A phenylalanine on a strand near the target's N terminus sits at the heart of this binding site, where the strand meets a helix bearing both greasy and acidic side chains. The target is a bacterial RelE/StbE family addiction module toxin, and the binder is a 124-residue nanobody.

Target sequence: MKIVFSEKAEKQFLKLDHPIQKQIQKFVKRLEQTKNPRETGKMLVGNLLGFWRYRVGDYRLICRIQDKELVIIVVEVGHRRKVYASR

Starting nanobody: EVQLVESGGGVVQPGRSLRLSCAASGFYFFIMLMHWVRQAPGKGLEWIGNIYSGGTTNYNPSLKSLVTISRDDSTNTLYLQMNSLRAEDTAIYYCAKGSFDSSRYYPRLIMNYWGKGTLVTVSS

Modelled complex:
């Protein structure tokens, strides 16, 4: 899978502490190698229908998966208590 | 703020190789989708290729055999290796940062930050 961050997710990522940034980097590199992007994580529902969520420690990556293009767009990055608040 | 500075351009003889660099200012290079684009005198922009977060590359099919794109996330540097240079490879070479725009329904790939370019002149 090809991984790309939205402009919003880039800004959110940049505010994270370095150890968390490294954990997310390691996760993204593993996610690039997957044959099934939905093997891990969970589908979101309600007002977040159509988004996929991955966990990295206490942090969450909210994504759109474009199956035809083999692209995962990271649209939000944040702490589990914050990442759903700005929808 | 993203800043991109290309280097490594100059005058080279046909048949030689050249490696261009793009220094990304700041610390966020890993998450960036990066492109190389060139513009020959009197021509429009020509996309060379890109490299995704995690290292996957795509190339313009007409240039695929001549170029290699790589990245070093530890030094925030993007590279373009060019081989067997020809006079028609004379151009200003730009690095650019890609992203998805904030469109709600159909986000599109955009190039939202560009370097100033580095001139490569291939002449005998």
């Amino acid at each position: 899978m090809k991984i790309v961050f939205s402009e919003k997710a880039e800004k959110q990522f940049l505010k994270l502490d370095h150890p968390i940034q490294k954990q997310i980097q390691k996760f993204v590199k593993r996610l690039e190698q997957t044959k099934n992007p939905r093997e891990t994580g969970k589908m979101l529902v309600g007002n977040l229908l159509g988004f996929w969520r991955y966990r990295v420690g206490d942090y969450r990556l909210i994504c759109r998966i474009q199956d035809k293009e083999l692209v995962i767009i990271v649209v939000e990055v944040g702490h589990r208590r914050k990442v759903y608040a700005s929808r | 703020e993203v800043q991109l500075v290309e280097s490594g351009g100059g005058v080279v003889q046909p048949g030689r190789s050249l490696r261009l660099s793009c220094a990304a200012s700041g610390f966020y290079f890993f998450i960036m989708l990066m492109h190389w684009v060139r513009q020959a005198p009197g021509k429009g922009l020509e996309w060379i290729g890109n490299i995704y977060s995690g290292g996957t590359t795509n190339y313009n099919p007409s240039l695929k055999s001549l170029v290699t794109i790589s990245r070093d996330d530890s030094t925030n540097t993007l590279y373009l290796q060019m081989n067997s240079l020809r006079a028609e490879d004379t151009a200003i070479y730009y690095c650019a940062k890609g992203s998805f725009d904030s469109s709600r329904y159909y986000p599109r790939l955009i190039m939202n930050y560009w370097g100033k370019g580095t001139l490569v002149t291939v002449s005998s």

Every structure here is predicted, and every binding verdict is computed from those structures, not measured. Numbering runs sequentially along each chain, with no antibody scheme.

That phenylalanine is the target's Phe5, and the nanobody's CDR1 loop starts out resting against it, with CDR2 and CDR3 on either side. Each step mutates the best nanobody so far, the incumbent, and is judged against it.

Step 1 is Tyr52Phe in CDR2, where the tyrosine lies against the target's Lys2 and Ile3. The Tyr52Phe variant is a drop, predicted to bind worse. It has no reliable pose. Only a hydroxyl is removed, which suggests that group matters, though the starting contacts don't show why.

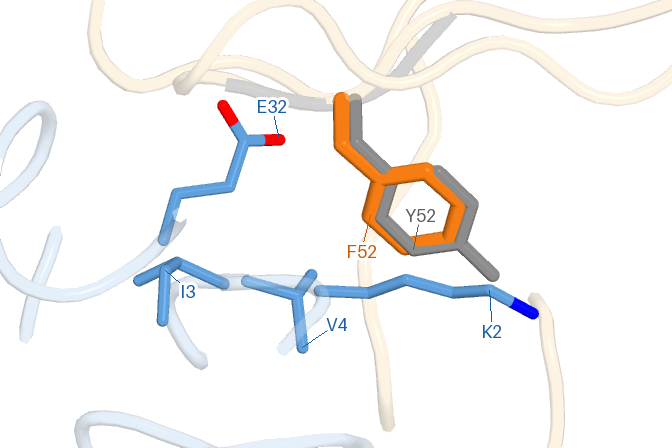
Tyr52Phe beside target Lys2, Ile3, Val4 and Glu32, with the old side chain gray, the new one orange and the target's residues blue. In every panel, a dashed line is a polar contact in that particular model; the description keeps to bonds found in a majority of the models.

Step 2 pairs Gly54Tyr in CDR2 with Gly98Ala in CDR3. The glycines graze the target's Glu32 and Glu10, respectively. The binder with both is a weaker predicted hit than the incumbent. Its placement is uncertain, and either site may need glycine's small size or flexibility.

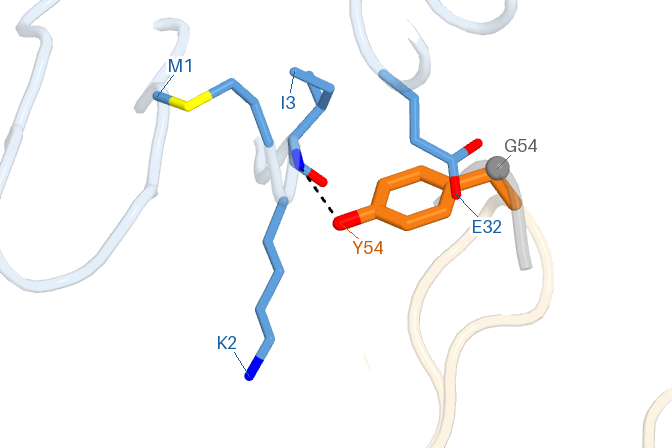
Gly54Tyr with target Met1, Lys2, Ile3 and Glu32.

Step 3, Ile31Val, shortens a CDR1 side chain nestled among the target's Phe5, Glu10 and Phe13. The short version: likely worse binding. No dependable pose emerges, but valine is a carbon smaller and may underfill this largely aromatic patch.

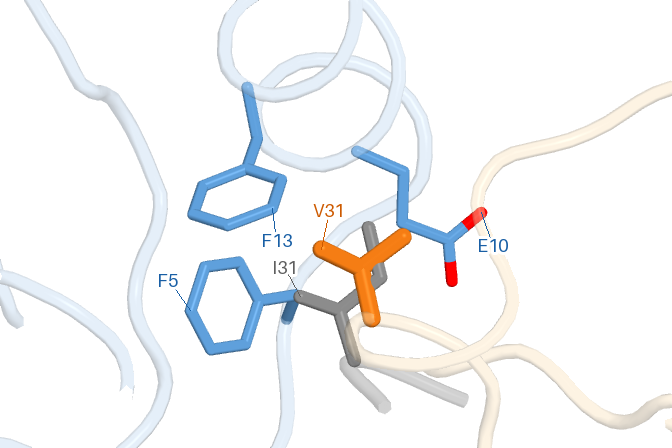
Ile31Val with target Phe5, Glu10 and Phe13.

Step 4 combines Ile31Val and Gly54Tyr, changing the isoleucine on that patch and the glycine near the target's Glu32. The predicted call is sharply reduced binding. Again the pose is unresolved. Since the fall exceeds that for Ile31Val alone, the tyrosine appears to add a cost of its own.

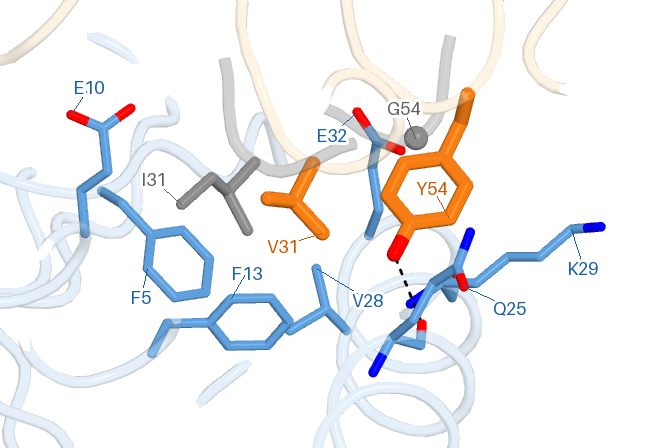
Ile31Val and Gly54Tyr with target residues including Phe5, Phe13 and Glu32.

Step 5 brings Tyr28Trp in CDR1 and Lys97His in CDR3. The tyrosine touches the target's Leu14, and the lysine forms a salt bridge with its Glu10. This pair tends to worsen modelled binding, and yields no trustworthy pose. Mostly neutral histidine is probably a poor partner for glutamate, although the bulkier tryptophan could share the blame.

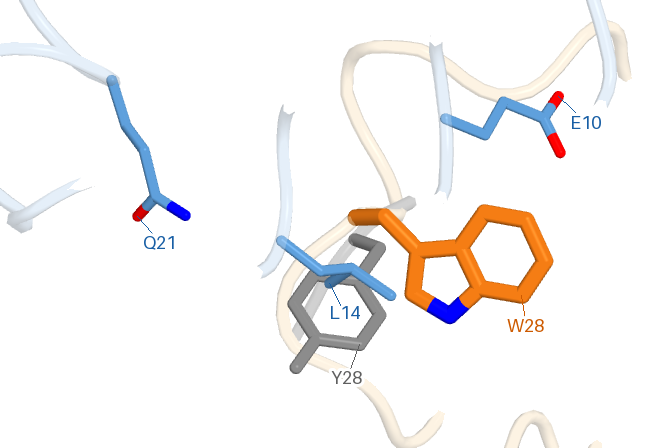
Tyr28Trp with target Glu10, Leu14 and Gln21.

Step 6 makes Ile31Leu, against the target's Phe5, Glu10 and Phe13, and Gly98Lys, at the fringe of the same Glu10. With these mutations, the predicted interaction is badly undermined. The binder cannot be placed with confidence. Leucine's different branching may fit poorly, or lysine may lack room despite the opposite charge nearby.

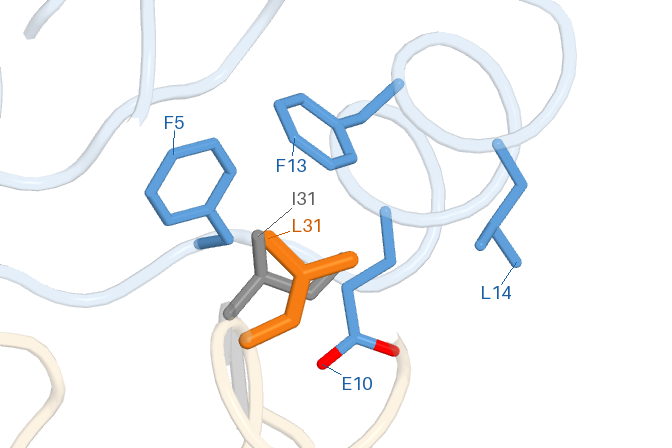
Ile31Leu with target Phe5, Glu10, Phe13 and Leu14.

Step 7 changes CDR3 with Phe100Ala and Ser102Asp. The phenylalanine leans on the target's Val4 and Ile73, while the serine has no consistent partner. This variant is a keeper, predicted to bind far better, and becomes the incumbent.

Ala100 makes backbone-to-backbone hydrogen bonds with the target's Phe5 and Glu7 and sits against its Ser6 and Ile73. Asp102 hydrogen-bonds to the target's Ser6 and Lys8 backbone, despite the like charge of Glu7 nearby. Further along, the binder's Arg104 reaches target Asn47 and Phe51, and its Pro107 bonds to target Gln66. Removing the ring plausibly lets the loop lie along the strand while aspartate caps the start of the helix, but their contributions cannot be separated.

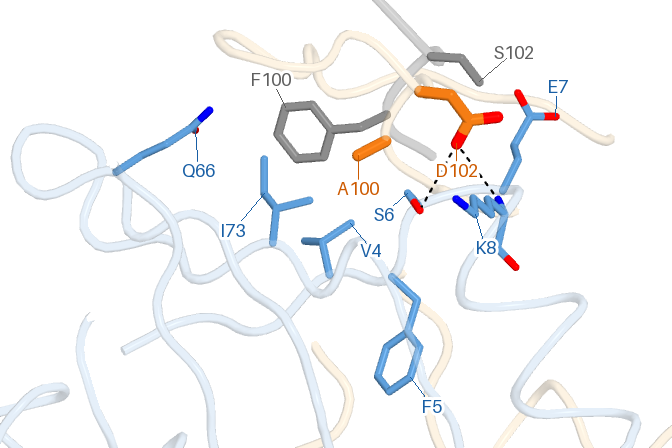
Phe100Ala and Ser102Asp with target Val4 through Lys8, Gln66 and Ile73.

Step 8 tries Phe27Tyr, at a CDR1 position with no lasting target contact, and Leu109Tyr, where CDR3 meets the target's Val4. The resulting binder is a much weaker predicted hit than the incumbent. Tyr27 reaches target Leu14, and Tyr109 keeps Val4 while bonding to target Gln66. However, the binder's Asp102 loses the target's Lys8 backbone, and its Tyr52 leaves Val4. The new contacts may come at the price of a shifted fit.

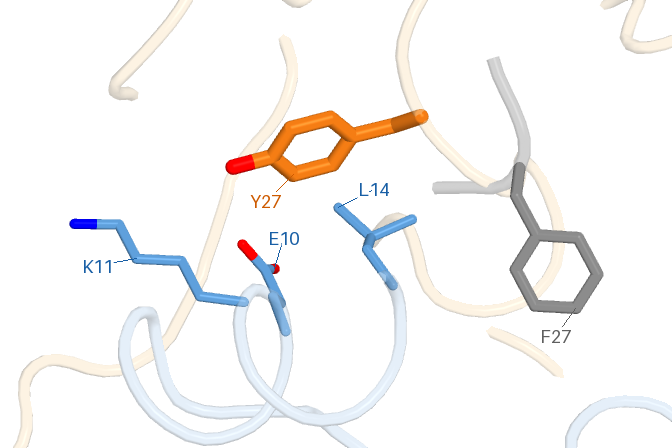
Phe27Tyr with target Glu10, Lys11 and Leu14, the old binder overlaid on the new pose.

Step 9 is Leu33Val in CDR1 with Ser99Ala in CDR3. The leucine rests on the target's Val4, and the serine hydrogen-bonds to the backbone of its Phe5 and Glu7. In short: likely better binding, so both carry forward. The smaller side chains only skim the target, but the binder's Tyr28, Met32 and Ser53 gain contacts with target Gln25, Phe5 and Glu32, respectively. One or both trims may let neighboring residues settle closer.

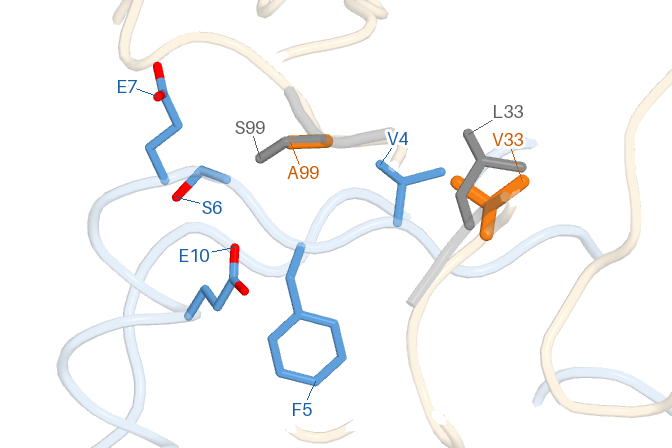
Ser99Ala and Leu33Val with target Val4 through Glu7 and Glu10.

Step 10 is Ile31Trp, replacing an isoleucine that now touches the target's Phe5, Phe13 and Gln25. The prediction calls for greatly reduced binding. Tryptophan keeps those partners and adds target Ile24 and Val28, yet the binder's Tyr28 comes away from target Gln21 and Gln25, and its Asp102 loses the Glu7 backbone. The large ring seems to make room for itself at other residues' expense.

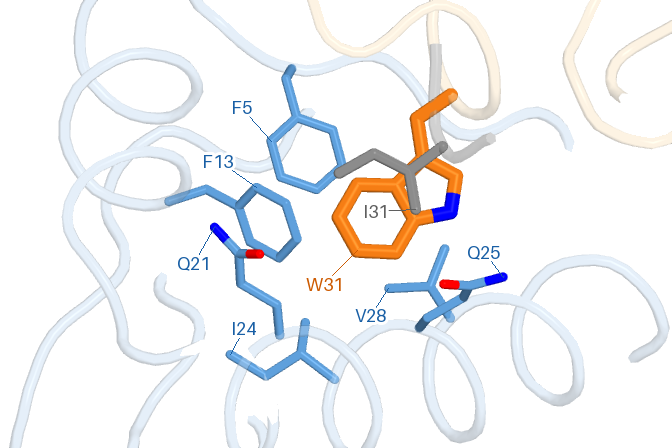
Ile31Trp with target Phe5, Phe13, Gln21, Ile24, Gln25 and Val28.

Step 11 joins Asp102Glu and Tyr105Leu in CDR3. The aspartate engages the target's Ser6, Glu7 and Lys8, and the tyrosine's backbone bonds to its Arg64. Together these tend to worsen computed binding. Glu102 retains the backbone bonds but gives up the Ser6 bond and the packing against Lys8, while Leu105 hardly reaches Arg64. Glutamate may be too long here, though either mutation could be responsible.

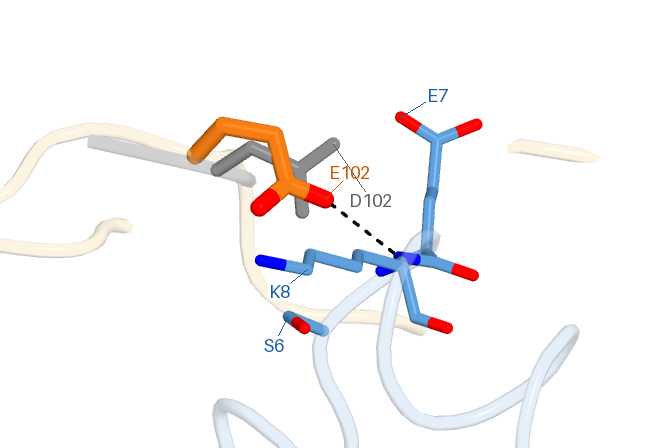
Asp102Glu with target Ser6, Glu7 and Lys8.

Step 12 makes Phe27Met and Arg104His. The phenylalanine brushes the target's Glu10, while the arginine bonds to its Asn47 backbone and lies on its Phe51. Owing to the pair, the modelled interaction is undermined. Neither replacement holds a stable contact, and the binder's Tyr28 and Met32 slip off target Gln25 and Phe5. Histidine may be too short to span the gap, but it is not tested alone.

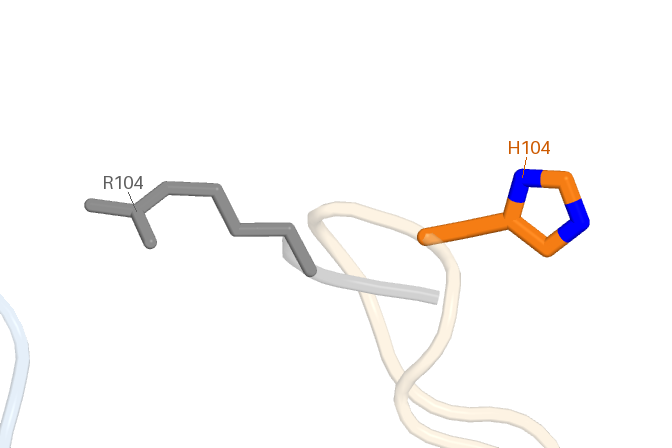
Arg104His, with the old binder overlaid on the new pose and no target residue near enough to draw.

Step 13, Leu109Phe, alters the side chain covering the target's Val4 and Val71. The variant offers no predicted gain or loss, so leucine stays. Phenylalanine keeps both valines and adds target Ile73, while the binder's Ala100 loses Ile73 and its Pro107 loses the bond to target Gln66. It looks like an even trade.

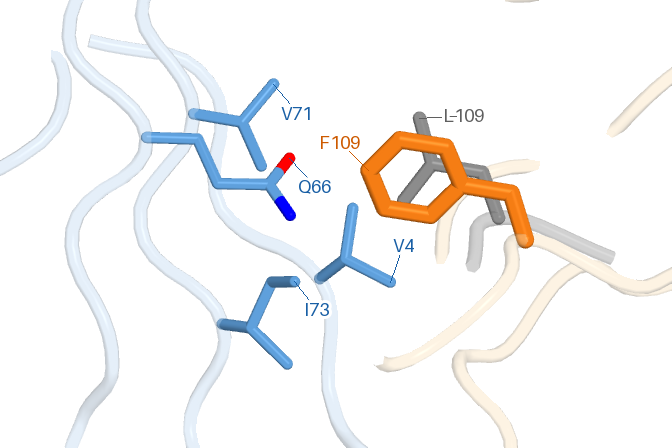
Leu109Phe with target Val4, Gln66, Val71 and Ile73.

Step 14 is Arg104Tyr, at the contact with the target's Asn47 and Phe51. The binder with Arg104Tyr is predicted to be a comparable hit, and the incumbent stands. Tyrosine reproduces both interactions and adds a bond from its backbone to target Arg64. Reach and a hydrogen-bond donor apparently matter more here than positive charge.

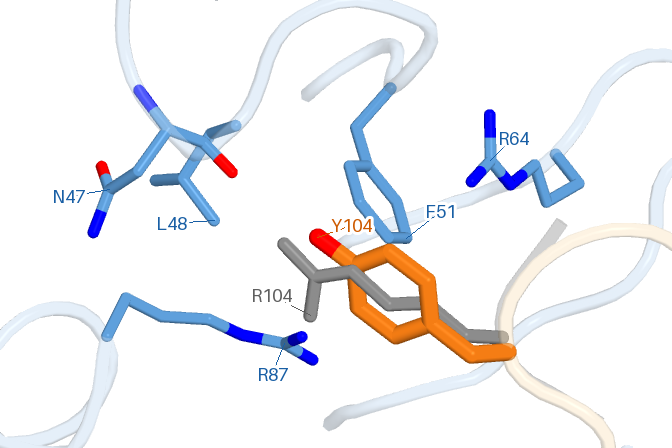
Arg104Tyr with target Asn47, Leu48, Phe51, Arg64 and Arg87.

Step 15 couples Pro107Val with Leu109Trp in CDR3. The proline sits against the target's Arg64 and Ile73 and bonds through its backbone to Gln66; the leucine covers target Val4 and Val71. The short version: likely much worse binding. Val107 retains only Ile73 and Trp109 only Val4, and the binder's Asp102 loses bonds to target Ser6 and Glu7. Lost proline rigidity, added tryptophan bulk or both may distort the loop.

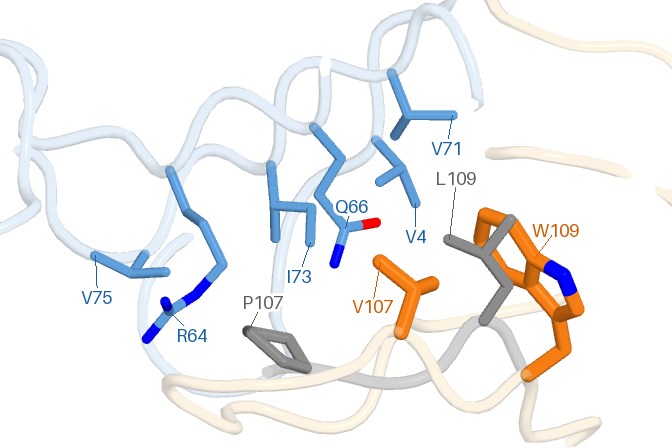
Pro107Val and Leu109Trp with target Val4, Arg64, Gln66, Val71, Ile73 and Val75.

Step 16, Tyr106Ile, replaces a CDR3 ring that lies on the target's Gln66 and hydrogen-bonds to its Glu69. The computed call is reduced binding. Isoleucine scarcely meets Gln66 and has no hydroxyl for Glu69. The binder's Asp102 also loses hydrogen bonds, suggesting that the tyrosine helps position the wider loop.

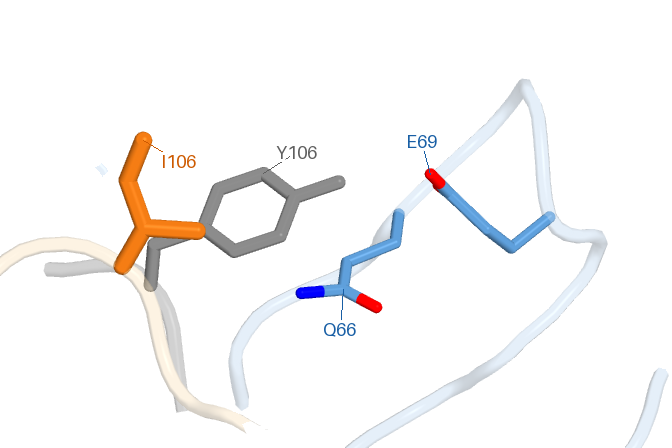
Tyr106Ile with target Gln66 and Glu69.

Step 17 is Phe30Ala in CDR1, where the ring presses on the target's Gln25. This mutation tends to improve predicted binding, and it joins the incumbent. Alanine itself makes little contact. The binder's Thr56 gains backbone and side-chain bonds to target Glu32 as its Ser53 gives up a bond there, and framework Asp73 forms a salt bridge with target Lys29. Removing the ring probably lets these polar groups approach the helix.

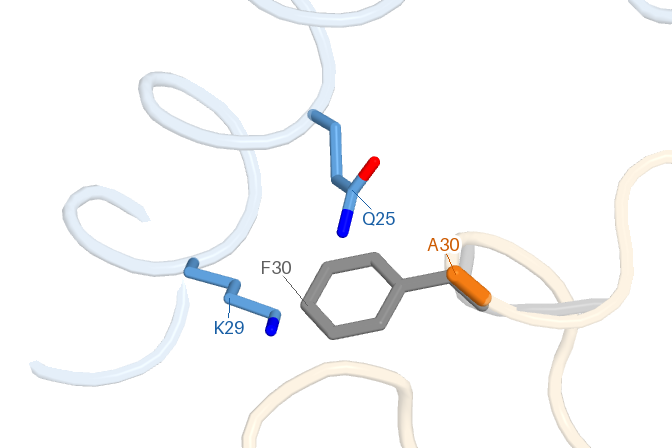
Phe30Ala with target Gln25 and Lys29.

Step 18 tries Met32Val and Ala100His. The CDR1 methionine contacts the target's Phe5 and Glu10, and the alanine pairs with its backbone at Phe5 and Glu7. With these changes, the predicted interaction is weakened. His100 preserves the pairing and adds target Val4, but Val32 loses Phe5, and the binder's Tyr106 parts from target Gln66 and Glu69. Valine may leave a gap, or histidine may nudge CDR3 outward.

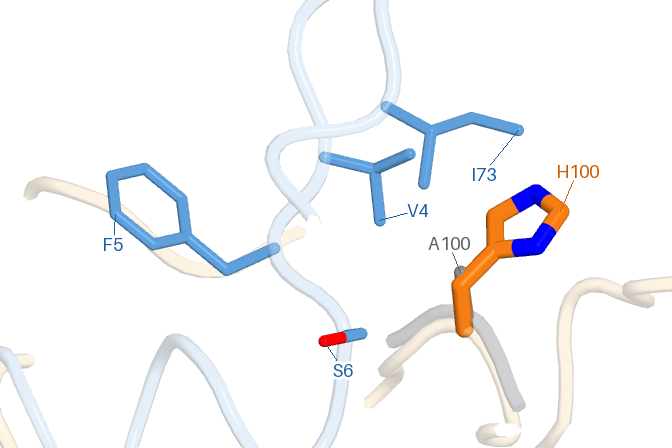
Ala100His with target Val4, Phe5, Ser6 and Ile73.

Step 19 combines Gly54Arg with Ile110Met. The glycine's backbone now bonds to the target's Glu32, and the CDR3 isoleucine lightly touches its Glu7. This variant is a drop, expected to bind far worse. Without a credible pose the cause is unclear, though crowding at position 54 would also fit the Gly54Tyr results.

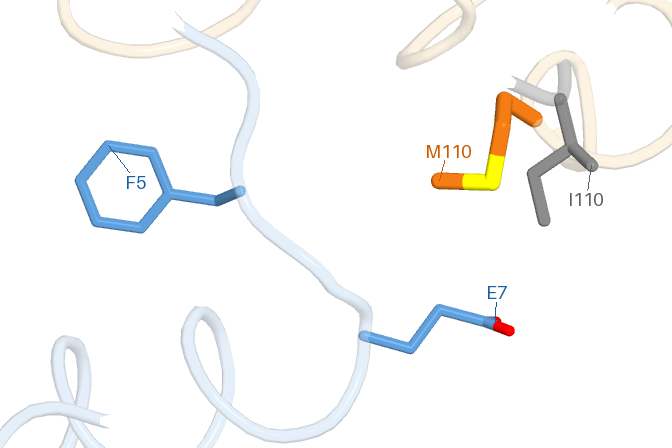
Ile110Met with target Phe5 and Glu7, the variant overlaid on the earlier design's pose.

The best design overall is the incumbent from step 17, carrying Phe30Ala, Leu33Val, Ser99Ala, Phe100Ala and Ser102Asp. It is predicted to bind far better than the start, with a confidently modelled interface.

Final sequence: EVQLVESGGGVVQPGRSLRLSCAASGFYFAIMVMHWVRQAPGKGLEWIGNIYSGGTTNYNPSLKSLVTISRDDSTNTLYLQMNSLRAEDTAIYYCAKGAADDSRYYPRLIMNYWGKGTLVTVSS

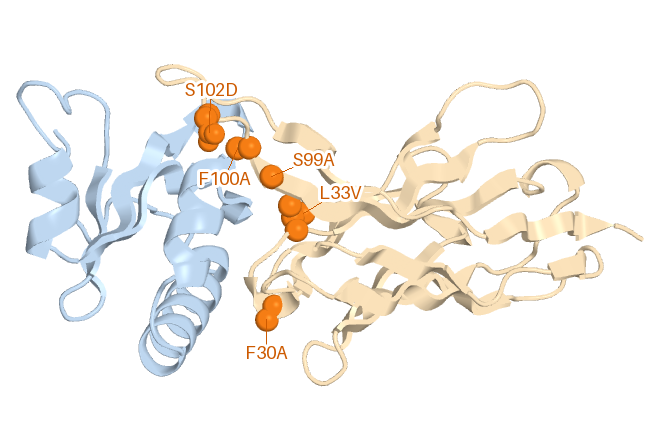
The whole final complex, with the target pale blue, the binder pale orange and side chains that differ from the start as orange spheres.

The predictions favor a CDR3 that lies close along the target's first strand and the start of the following helix. Alanine at binder position 100 pairs backbones with the target, and a short acidic side chain at 102 engages target Ser6 and Lys8, a combination whose benefit is seen jointly. The rest of the loop appears to want a long hydrogen-bond donor at 104, tyrosine at 106, proline at 107 and a moderate hydrophobe, leucine or phenylalanine, at 109. The binder's Lys97 supplies a countercharge to target Glu10, and its Asn112 a polar partner for target Glu7.

In CDR1, the models prefer isoleucine at 31 against the target's Phe5 and Phe13, supported by the binder's Tyr28 and Met32. In CDR2 they favor Tyr52 with its hydroxyl, and Ser53, Gly54 and Thr56 gathered around target Glu32, while framework Asp73 meets target Lys29. Smaller side chains at binder position 30, and at 33 and 99 taken together, seem to let these contacts form.

The predictions argue against resizing Ile31, putting a large side chain at 54 or stripping position 106 of its ring and hydroxyl. They also discourage adding bulk just to gain a local contact: on this target, every predicted improvement involves trimming a side chain, with new contacts appearing elsewhere in the interface.